# A nanobody against a HigA antitoxin

The target, a bacterial HigA family addiction module antitoxin, poses a problem of mixed chemistry. Its helices present aliphatic and aromatic side chains close to glutamines and charged groups. A binder has to cover the greasy surface without stranding polar atoms away from water.

Target sequence: MRISQYQLAKAINVPARRINEIVHGKRAVTPDTGLRLSRYFGLSERFWLNLQMQYDLEVTKDSLQERLDSEVKPLSCHHSKWI

Starting nanobody: QVQLVESGGGLVQAGGSLRLSCAVSGRTSSILAVGWFRQAPGKEREFVATITWSGGSTLYADSVKGRFTISRDTAKNMVFLQMNSLKIEDTALYYCAVGLLRSSPLIFLEEAYDYWGQGTQVTVSS

In silico complex, binder last:
């Protein structure tokens, strides 16, 4: 059984454009969309938001990875200098 | 990057069982989910089941709920699809697919999967 983006949008009662934009990475799964998807599939209310969080983290690491070490020192680093 | 090898397909009588395996190699730290899709002759490829790599959460197509079980062994980089109570309509080429963390979180859609295996044939006879 295949489900199209349009059929999914109708099933969870959201605009079809929302589903298309999520699929193409132009829109995040919001709590509203996540709850609708979780109810539709019979999953925990956090299921889709947890996946969105993992996605956001990876994208952010790609853009910040090289700067993070230079811009933020771990707390333990600061402690070693003051004893 | 990621490479996939499916195995375990074959011919089985209706009501029987098969276990499909997918060996995943390459960069496993970037994997969001590993899923199974299937394509019967003359039909579009359809979602069967998926499992998240880090959390082990599962999602199933309605047509296979209660009959199929997806599982993973992260130590061996393996994903399995246990197929019980097989029906003639389960006859298809079964693909293993990997979705990366940079893909879509809608892991029941083909668009969320970046790497695909060659498929393993499952044929259910009466």
């Amino acid at each position: 059984m295949r489900i199209s983006q349009y059929q999914l949008a109708k099933a969870i009662n959201v605009p079809a454009r929302r589903i298309n934009e999520i699929v193409h990475g132009k829109r995040a799964v919001t709590p509203d969309t996540g709850l609708r998807l979780s109810r539709y599939f019979g999953l925990s209310e956090r299921f889709w938001l947890n996946l969105q969080m993992q996605y956001d983290l990876e994208v952010t690491k790609d853009s910040l990875q090289e700067r993070l070490d230079s811009e933020v020192k771990p707390l333990s680093c600061h402690h070693s200098k003051w004893i | 990057q990621v490479q996939l090898v499916e195995s375990g397909g074959g011919l089985v009588q209706a009501g029987g069982s098969l276990r499909l395996s997918c060996a995943v190699s390459g960069r496993t730290s970037s994997i969001l989910a590993v899923g199974w899709f299937r394509q019967a002759p003359g039909k579009e490829r359809e979602f069967v089941a998926t499992i998240t790599w880090s959390g082990g959460s599962t999602l199933y197509a309605d047509s296979v709920k209660g009959r199929f079980t997806i599982s993973r062994d992260t130590a061996k980089n393996m994903v399995f699809l246990q197929m019980n109570s097989l029906k003639i309509e389960d006859t298809a080429l079964y693909y293993c697919a990997v979705g990366l963390l940079r893909s879509s979180p809608l892991i029941f859609l083909e668009e969320a999967y970046d790497y695909w295996g060659q498929g393993t044939q499952v044929t259910v006879s009466s």

All structures and effects described here come from computation, and none from experiment. Residues are numbered sequentially along each chain, without an antibody numbering scheme.

In the starting model, the binder's CDR3 lays Pro105, Leu106, Ile107 and Phe108 against a hydrophobic surface that includes the target's Ile22, Phe41, Trp48 and Leu51. CDR1 and CDR2 add flanking contacts, and the framework's Glu44 and Glu46 meet the target's N-terminus. Each trial edits the binder and is compared with the template, meaning the best design so far.

## The CDR3 loop and its flanks

Trial 1 changes isoleucine 107 to alanine and glutamate 111 to glycine. With these edits in place, the binder is predicted to underperform the template. Ile107 packs against the target's Leu51, and Glu111 against its Val23. The variant cannot be placed reliably, so its contacts are unknown. Both edits remove packing surface and glycine may also loosen the loop, but their effects cannot be separated.

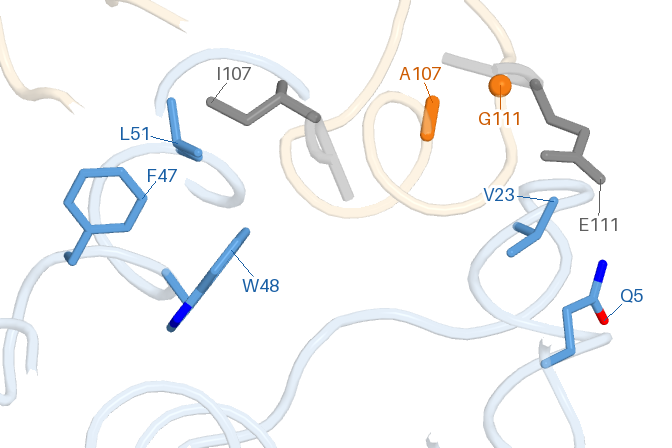
Isoleucine 107 to alanine and glutamate 111 to glycine, laid onto the template's pose near the target's Val23, Trp48 and Leu51, with old side chains gray, new ones orange and target residues blue. Dashes in these pictures mark polar contacts in a single prediction; the text goes by what most predictions agree on, which may be fewer bonds.

Trial 2 introduces threonine 58 to leucine and leucine 59 to isoleucine in CDR2. The pair has essentially no effect on predicted binding, and the template stays. Position 58 only grazes the target's Phe47 with either side chain. Leu59 lies against the target's Phe41, Leu43 and Trp48, whereas Ile59 keeps Trp48 and trades the others for Phe47. Elsewhere, the binder's Leu32 and Pro105 lose the target's Leu51, and Phe108 loses its Ile3. This patch seems to tolerate a differently branched hydrocarbon.

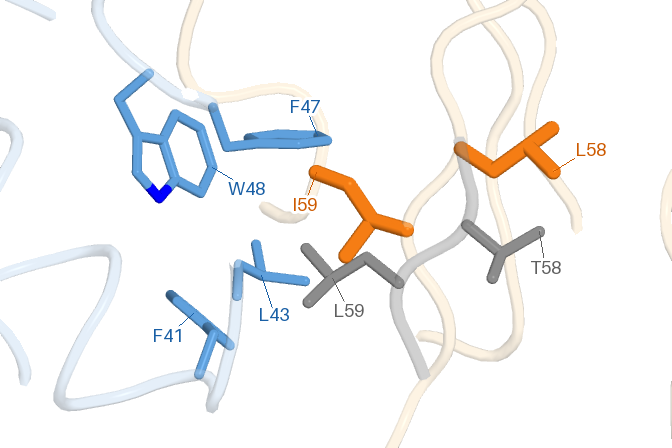
Threonine 58 to leucine and leucine 59 to isoleucine, with the target's Phe41, Leu43, Phe47 and Trp48.

Trial 3 pairs leucine 32 to methionine with leucine 59 to glutamate. The computed effect on binding is unfavorable. In the template, Leu32 of CDR1 rests on the target's Leu51 and Gln54, and Leu59 on the aromatic patch just described. No dependable pose emerges for the variant. Glutamate is the likelier culprit, since a carboxylate would give up water for little return among those rings, though methionine is not tested alone.

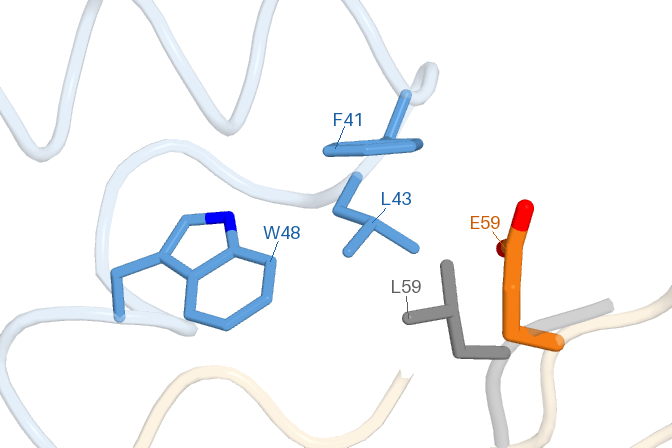
Leucine 59 to glutamate, beside the target's Phe41, Leu43 and Trp48.

## The surface around the target's Ile22 and Val23

Trial 4 applies leucine 106 to threonine and isoleucine 107 to leucine. Contact with the target is expected to weaken. Leu106 ordinarily packs on the target's Ile22 and Trp48, with Ile107 beside it on Leu51, and the model of the variant is too uncertain to show what replaces them. Threonine is shorter and brings a hydroxyl to a nonpolar site. Even the isomer swap at 107 moves a branch point and could disturb the fit.

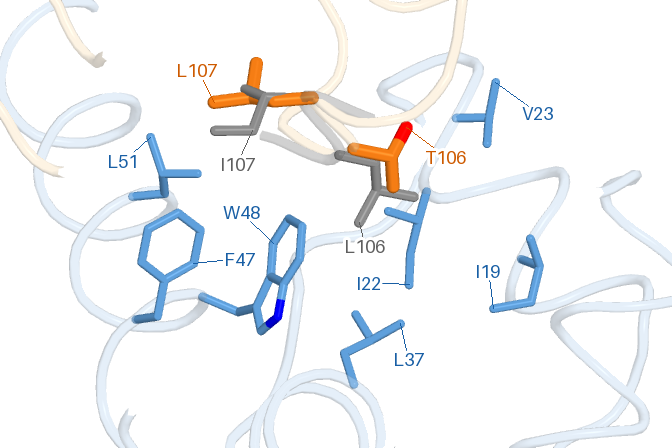
Leucine 106 to threonine and isoleucine 107 to leucine, among target residues including Ile22, Trp48 and Leu51.

Trial 5 combines leucine 32 to proline with leucine 109 to histidine. This binder appears, in the model, to fall short of the template. Leu32 has its contacts with the target's Leu51 and Gln54, while Leu109 only brushes the target's Ile3 and Val23. The variant's placement is unresolved. Proline might distort CDR1, or histidine might be too polar for the edge of the hydrophobic surface.

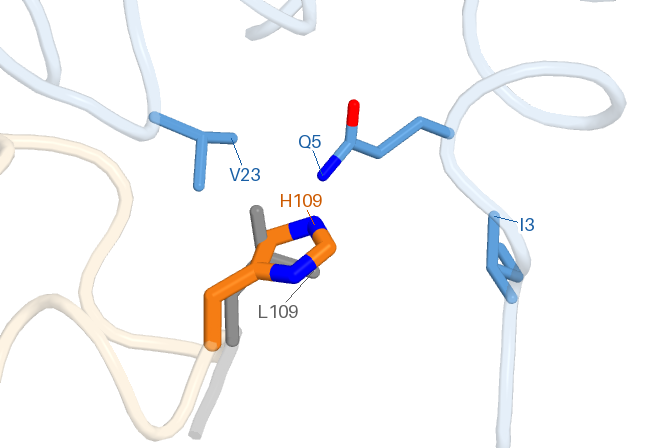
Leucine 109 to histidine, near the target's Ile3, Gln5 and Val23.

Trial 6 introduces serine 104 to threonine and leucine 106 to arginine. Together they severely impair predicted binding. Ser104 sits against the target's Val23, and Leu106 against its Ile22 and Trp48, but the variant has no trustworthy pose. Threonine adds only a methyl group. Arginine brings a long, charged side chain to a hydrocarbon site, which seems the more probable source of so large a loss.

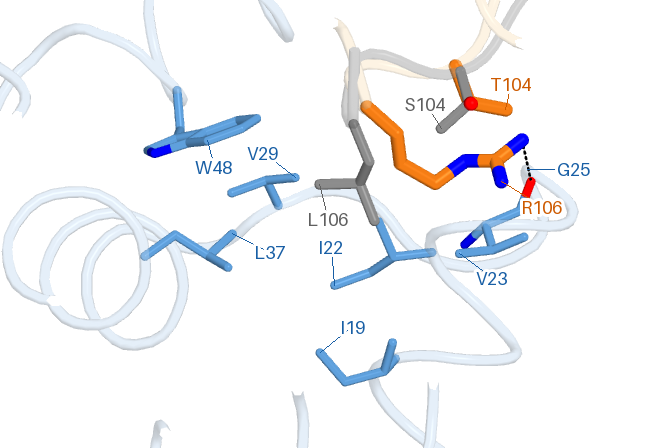
Serine 104 to threonine and leucine 106 to arginine, with target residues including Ile19, Ile22, Val23 and Trp48.

Trial 7 takes leucine 106 to phenylalanine and glutamate 111 to glycine. The modelled effect on binding is adverse. The template's contacts at stake are Leu106 with the target's Ile22 and Trp48, and Glu111 with its Val23, and the new arrangement remains uncertain. Phenylalanine is hydrophobic, but its rigid ring may not fit where leucine does. Glycine 111 also appears in trial 1, however, and could account for the loss by itself.

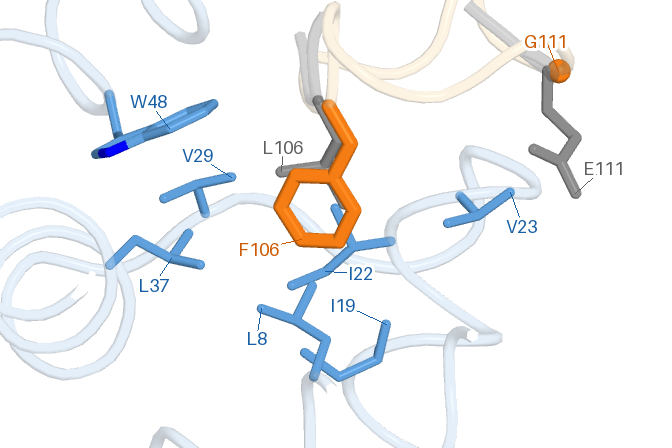
Leucine 106 to phenylalanine and glutamate 111 to glycine, near the target's Ile19, Ile22, Val23 and Trp48.

## The target's Leu51 helix and the adjoining CDR3 contacts

Trial 8 applies leucine 32 to isoleucine and serine 54 to asparagine. Predicted binding persists about unchanged, so neither edit is kept. Ile32 gives up leucine's packing on the target's Leu51 and only skims its Gln54. The binder's Ser54 hydrogen-bonds to that glutamine, and Asn54 keeps a link through its backbone. The framework's Phe47 also gains a main-chain hydrogen bond with the target's Met1. These small shifts may offset one another.

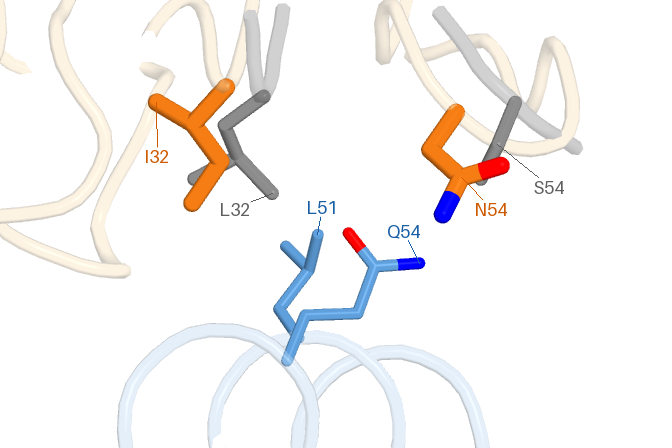
Leucine 32 to isoleucine and serine 54 to asparagine, with the target's Leu51 and Gln54.

Trial 9 changes leucine 32 to valine and serine 104 to aspartate. The binder is predicted to bind less well than the template. Leu32 reaches the target's Leu51 and Gln54, and Ser104 its Val23, but the variant yields no convincing pose for comparison. Valine shortens the reach at 32. Since trial 8 tolerates losing that packing, I lean toward blaming the charge of aspartate beside a nonpolar valine.

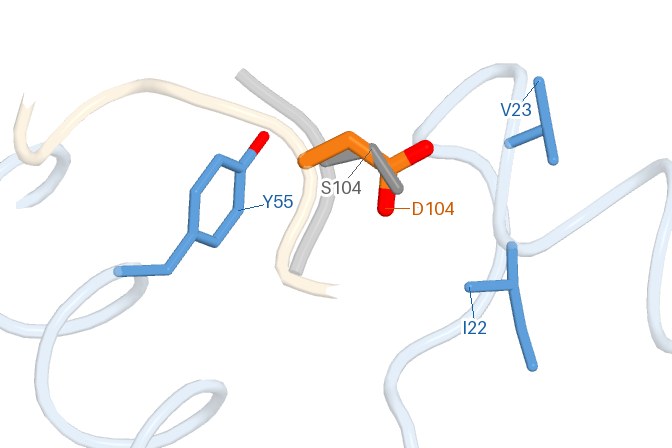
Serine 104 to aspartate, near the target's Ile22, Val23 and Tyr55.

Trial 10 introduces threonine 58 to lysine and leucine 106 to serine. The pair reduces predicted binding. Thr58 makes only glancing contact with the target's Phe47, whereas Leu106 is seated on its Ile22 and Trp48. The variant cannot be positioned with any certainty. Serine would leave much of leucine's space unfilled, a plausible explanation, although the added lysine could contribute.

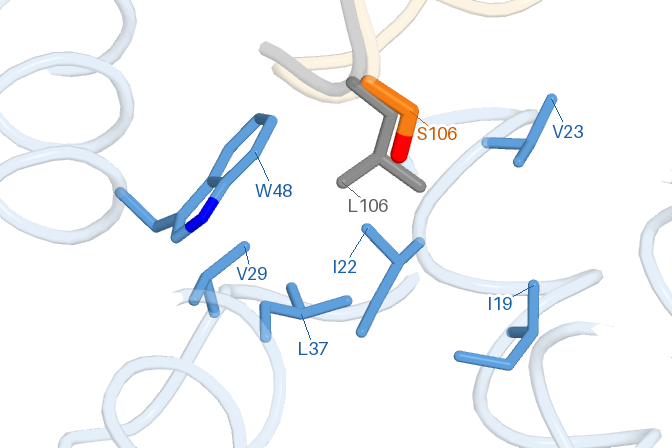
Leucine 106 to serine, among target residues including Ile19, Ile22, Leu37 and Trp48.

Trial 11 combines serine 54 to alanine with proline 105 to lysine. The computed effect is about neutral, and the template is retained. Ala54 loses the hydrogen bond to the target's Gln54 and hardly meets it. Where Pro105 packs on the target's Leu51, Lys105 lies along its Gln52 and Tyr55. The main-chain bond from the binder's Phe47 to the target's Met1 appears again. Lysine is probably accommodated because these more polar neighbors let its charge stay solvated.

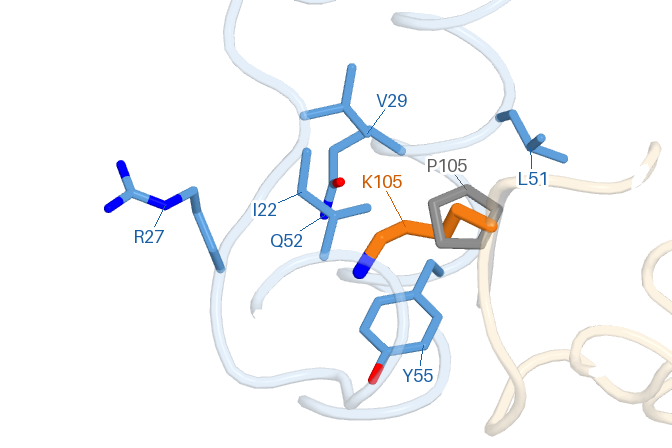
Proline 105 to lysine, with target residues including Leu51, Gln52 and Tyr55.

Trial 12 applies arginine 102 to glutamine and leucine 106 to arginine. Binding is expected to weaken sharply. In the template, Arg102 lies at the fringe of the target's Tyr55 and Asp62, and Leu106 on its Ile22 and Trp48. The variant's pose is again unreliable. Removing a positive charge near an aspartate may cost something, but this trial shares both arginine 106 and a large loss with trial 6, which points toward that edit.

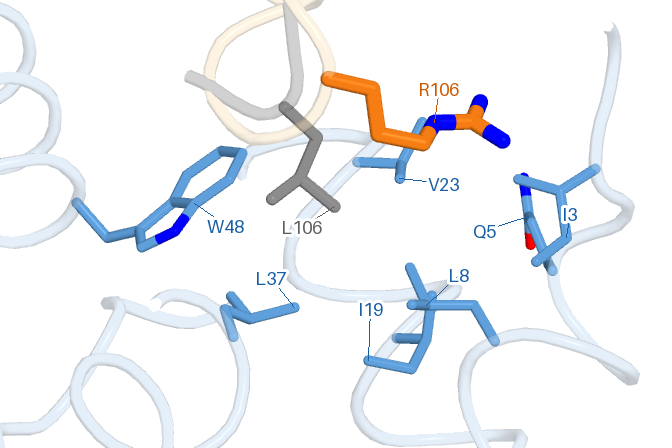
Leucine 106 to arginine, with target residues including Ile19, Val23, Leu37 and Trp48.

Trial 13 changes leucine 32 to arginine and alanine 112 to serine. With these edits, the binder is predicted to outbind the template, and it becomes the new template. Arg32 no longer packs on the target's Gln54, but it keeps the contact with Leu51 and adds a hydrogen bond to that residue's backbone. Position 112 has no persistent target contact before or after, and the binder's Phe108 loses the target's Ile3. Arginine can pack with its aliphatic stem while donating a hydrogen bond from its tip. That probably explains the gain, although an indirect effect of serine remains possible.

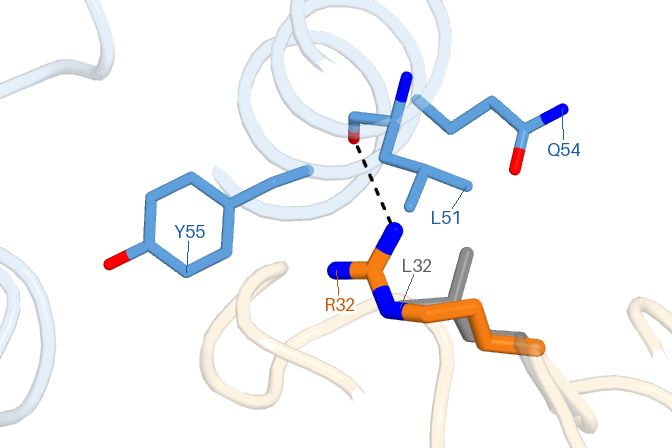
Leucine 32 to arginine, beside the target's Leu51, Gln54 and Tyr55.

## The target's aromatic patch

Trial 14 introduces leucine 59 to valine and phenylalanine 108 to tyrosine. The pair improves predicted binding and is carried forward. Val59 keeps the target's Phe41 and exchanges its Leu43 and Trp48 for Phe47. Tyr108 retains the target's Leu8 and Phe41 but leaves Trp48. The binder's Thr52 now meets the target's Phe47, and Pro105 its Gln52. In the framework, Glu44 shifts to the target's Ile3, losing its salt bridge to Arg2, and Glu46 also stops packing on Arg2. The binder seems to reseat itself, but this mix of gains and losses does not clearly explain the improvement.

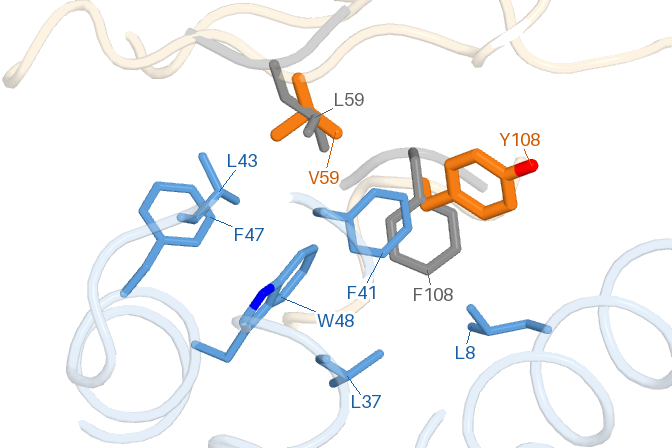
Leucine 59 to valine and phenylalanine 108 to tyrosine, with target residues including Leu8, Phe41, Phe47 and Trp48.

Trial 15 pairs leucine 101 to proline with tyrosine 108 to valine. The computed effect on binding is favorable, and this variant takes over as the template. Leu101 touches the target's Gln54 and Glu58, while Pro101 keeps only Glu58. Val108 gives up the target's Leu8, holds Phe41 and reaches Ile3 and Trp48, and Val59 regains the target's Leu43. The target's Arg2 loses a salt bridge with the binder's Glu110 and packing with Glu111. A compact side chain at 108 may let the surfaces settle together, and proline may stiffen CDR3. Either could produce the gain.

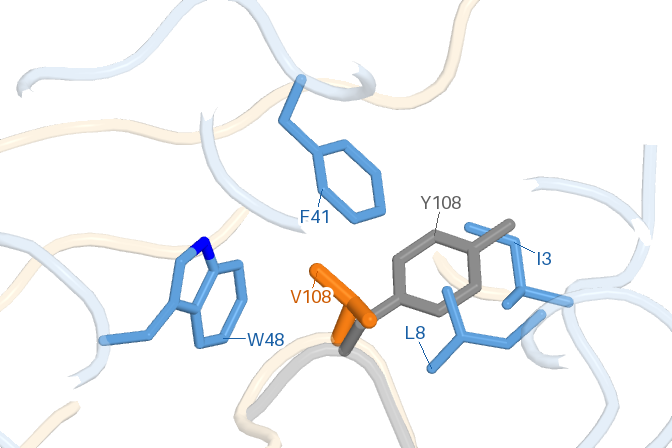
Tyrosine 108 to valine, among the target's Ile3, Leu8, Phe41 and Trp48.

Trial 16 applies threonine 52 to leucine and leucine 100 to glutamine. Binding is expected to stay about the same, and the template stands. Leu52 keeps threonine's contact with the target's Phe47 and extends to its Leu51. Meanwhile, the binder's Ser57 loses that phenylalanine and Val108 loses the target's Trp48. Position 100 makes no lasting target contact in either form. The extra bulk at 52 seems to redistribute packing without a net benefit.

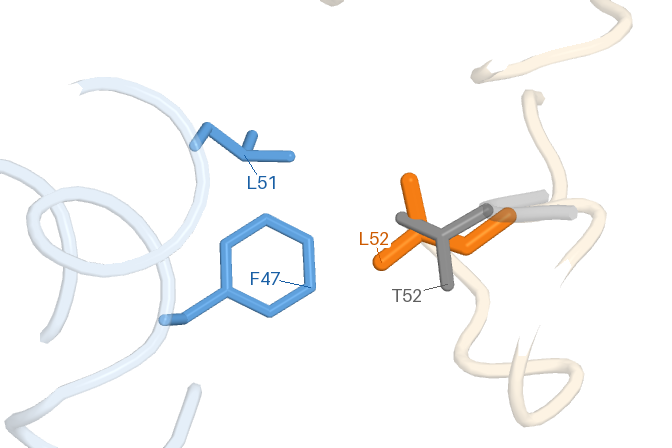
Threonine 52 to leucine, beside the target's Phe47 and Leu51.

## The whole interface

The best design is the template from trial 15. It differs from the start by Arg32, Val59, Pro101, Val108 and Ser112, and is predicted to bind far better, with a confidently modelled interface.

Final nanobody: QVQLVESGGGLVQAGGSLRLSCAVSGRTSSIRAVGWFRQAPGKEREFVATITWSGGSTVYADSVKGRFTISRDTAKNMVFLQMNSLKIEDTALYYCAVGLPRSSPLIVLEESYDYWGQGTQVTVSS

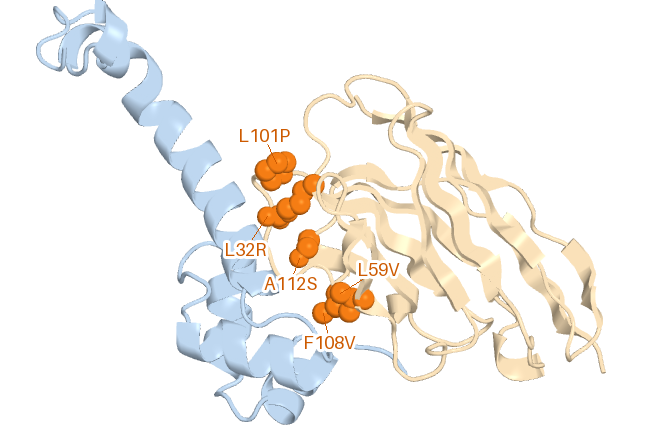
The whole final complex, with the target pale blue, the binder pale orange and the side chains that differ from the start as orange spheres.

The predictions favor a run of aliphatic side chains in CDR3. The binder's Leu106 covers the target's Ile19 and Ile22, and Ile107 its Phe47, Trp48 and Leu51. Val108 sits on the target's Ile3, Phe41 and Trp48, with Leu109 alongside on Ile3, Ser4 and Leu8. From CDR2, Val59 adds a compact hydrophobe against the target's Phe41, Leu43 and Phe47. An aromatic surface on the target evidently need not be met with a ring.

Around this core, the models favor polar groups that have partners. The binder's Arg102 forms salt bridges with the target's Glu58 and Asp62, Glu44 and Glu46 engage its N-terminus at Met1 and Arg2, and Glu111 hydrogen-bonds to its Gln5. Arg32 packs on the target's Leu51, though the hydrogen bond seen in trial 13 is not evident in the final model.

The predictions argue most strongly for keeping leucine at 106, since every variant that replaces it does worse, and those with arginine far worse. They also discourage acidic residues at 59 and 104, glycine at 111 and changes to Ile107. Each of these warnings rests on paired edits, so none is proven alone. Overall, they favor well-fitted hydrocarbon in the center, with charge kept to the rim.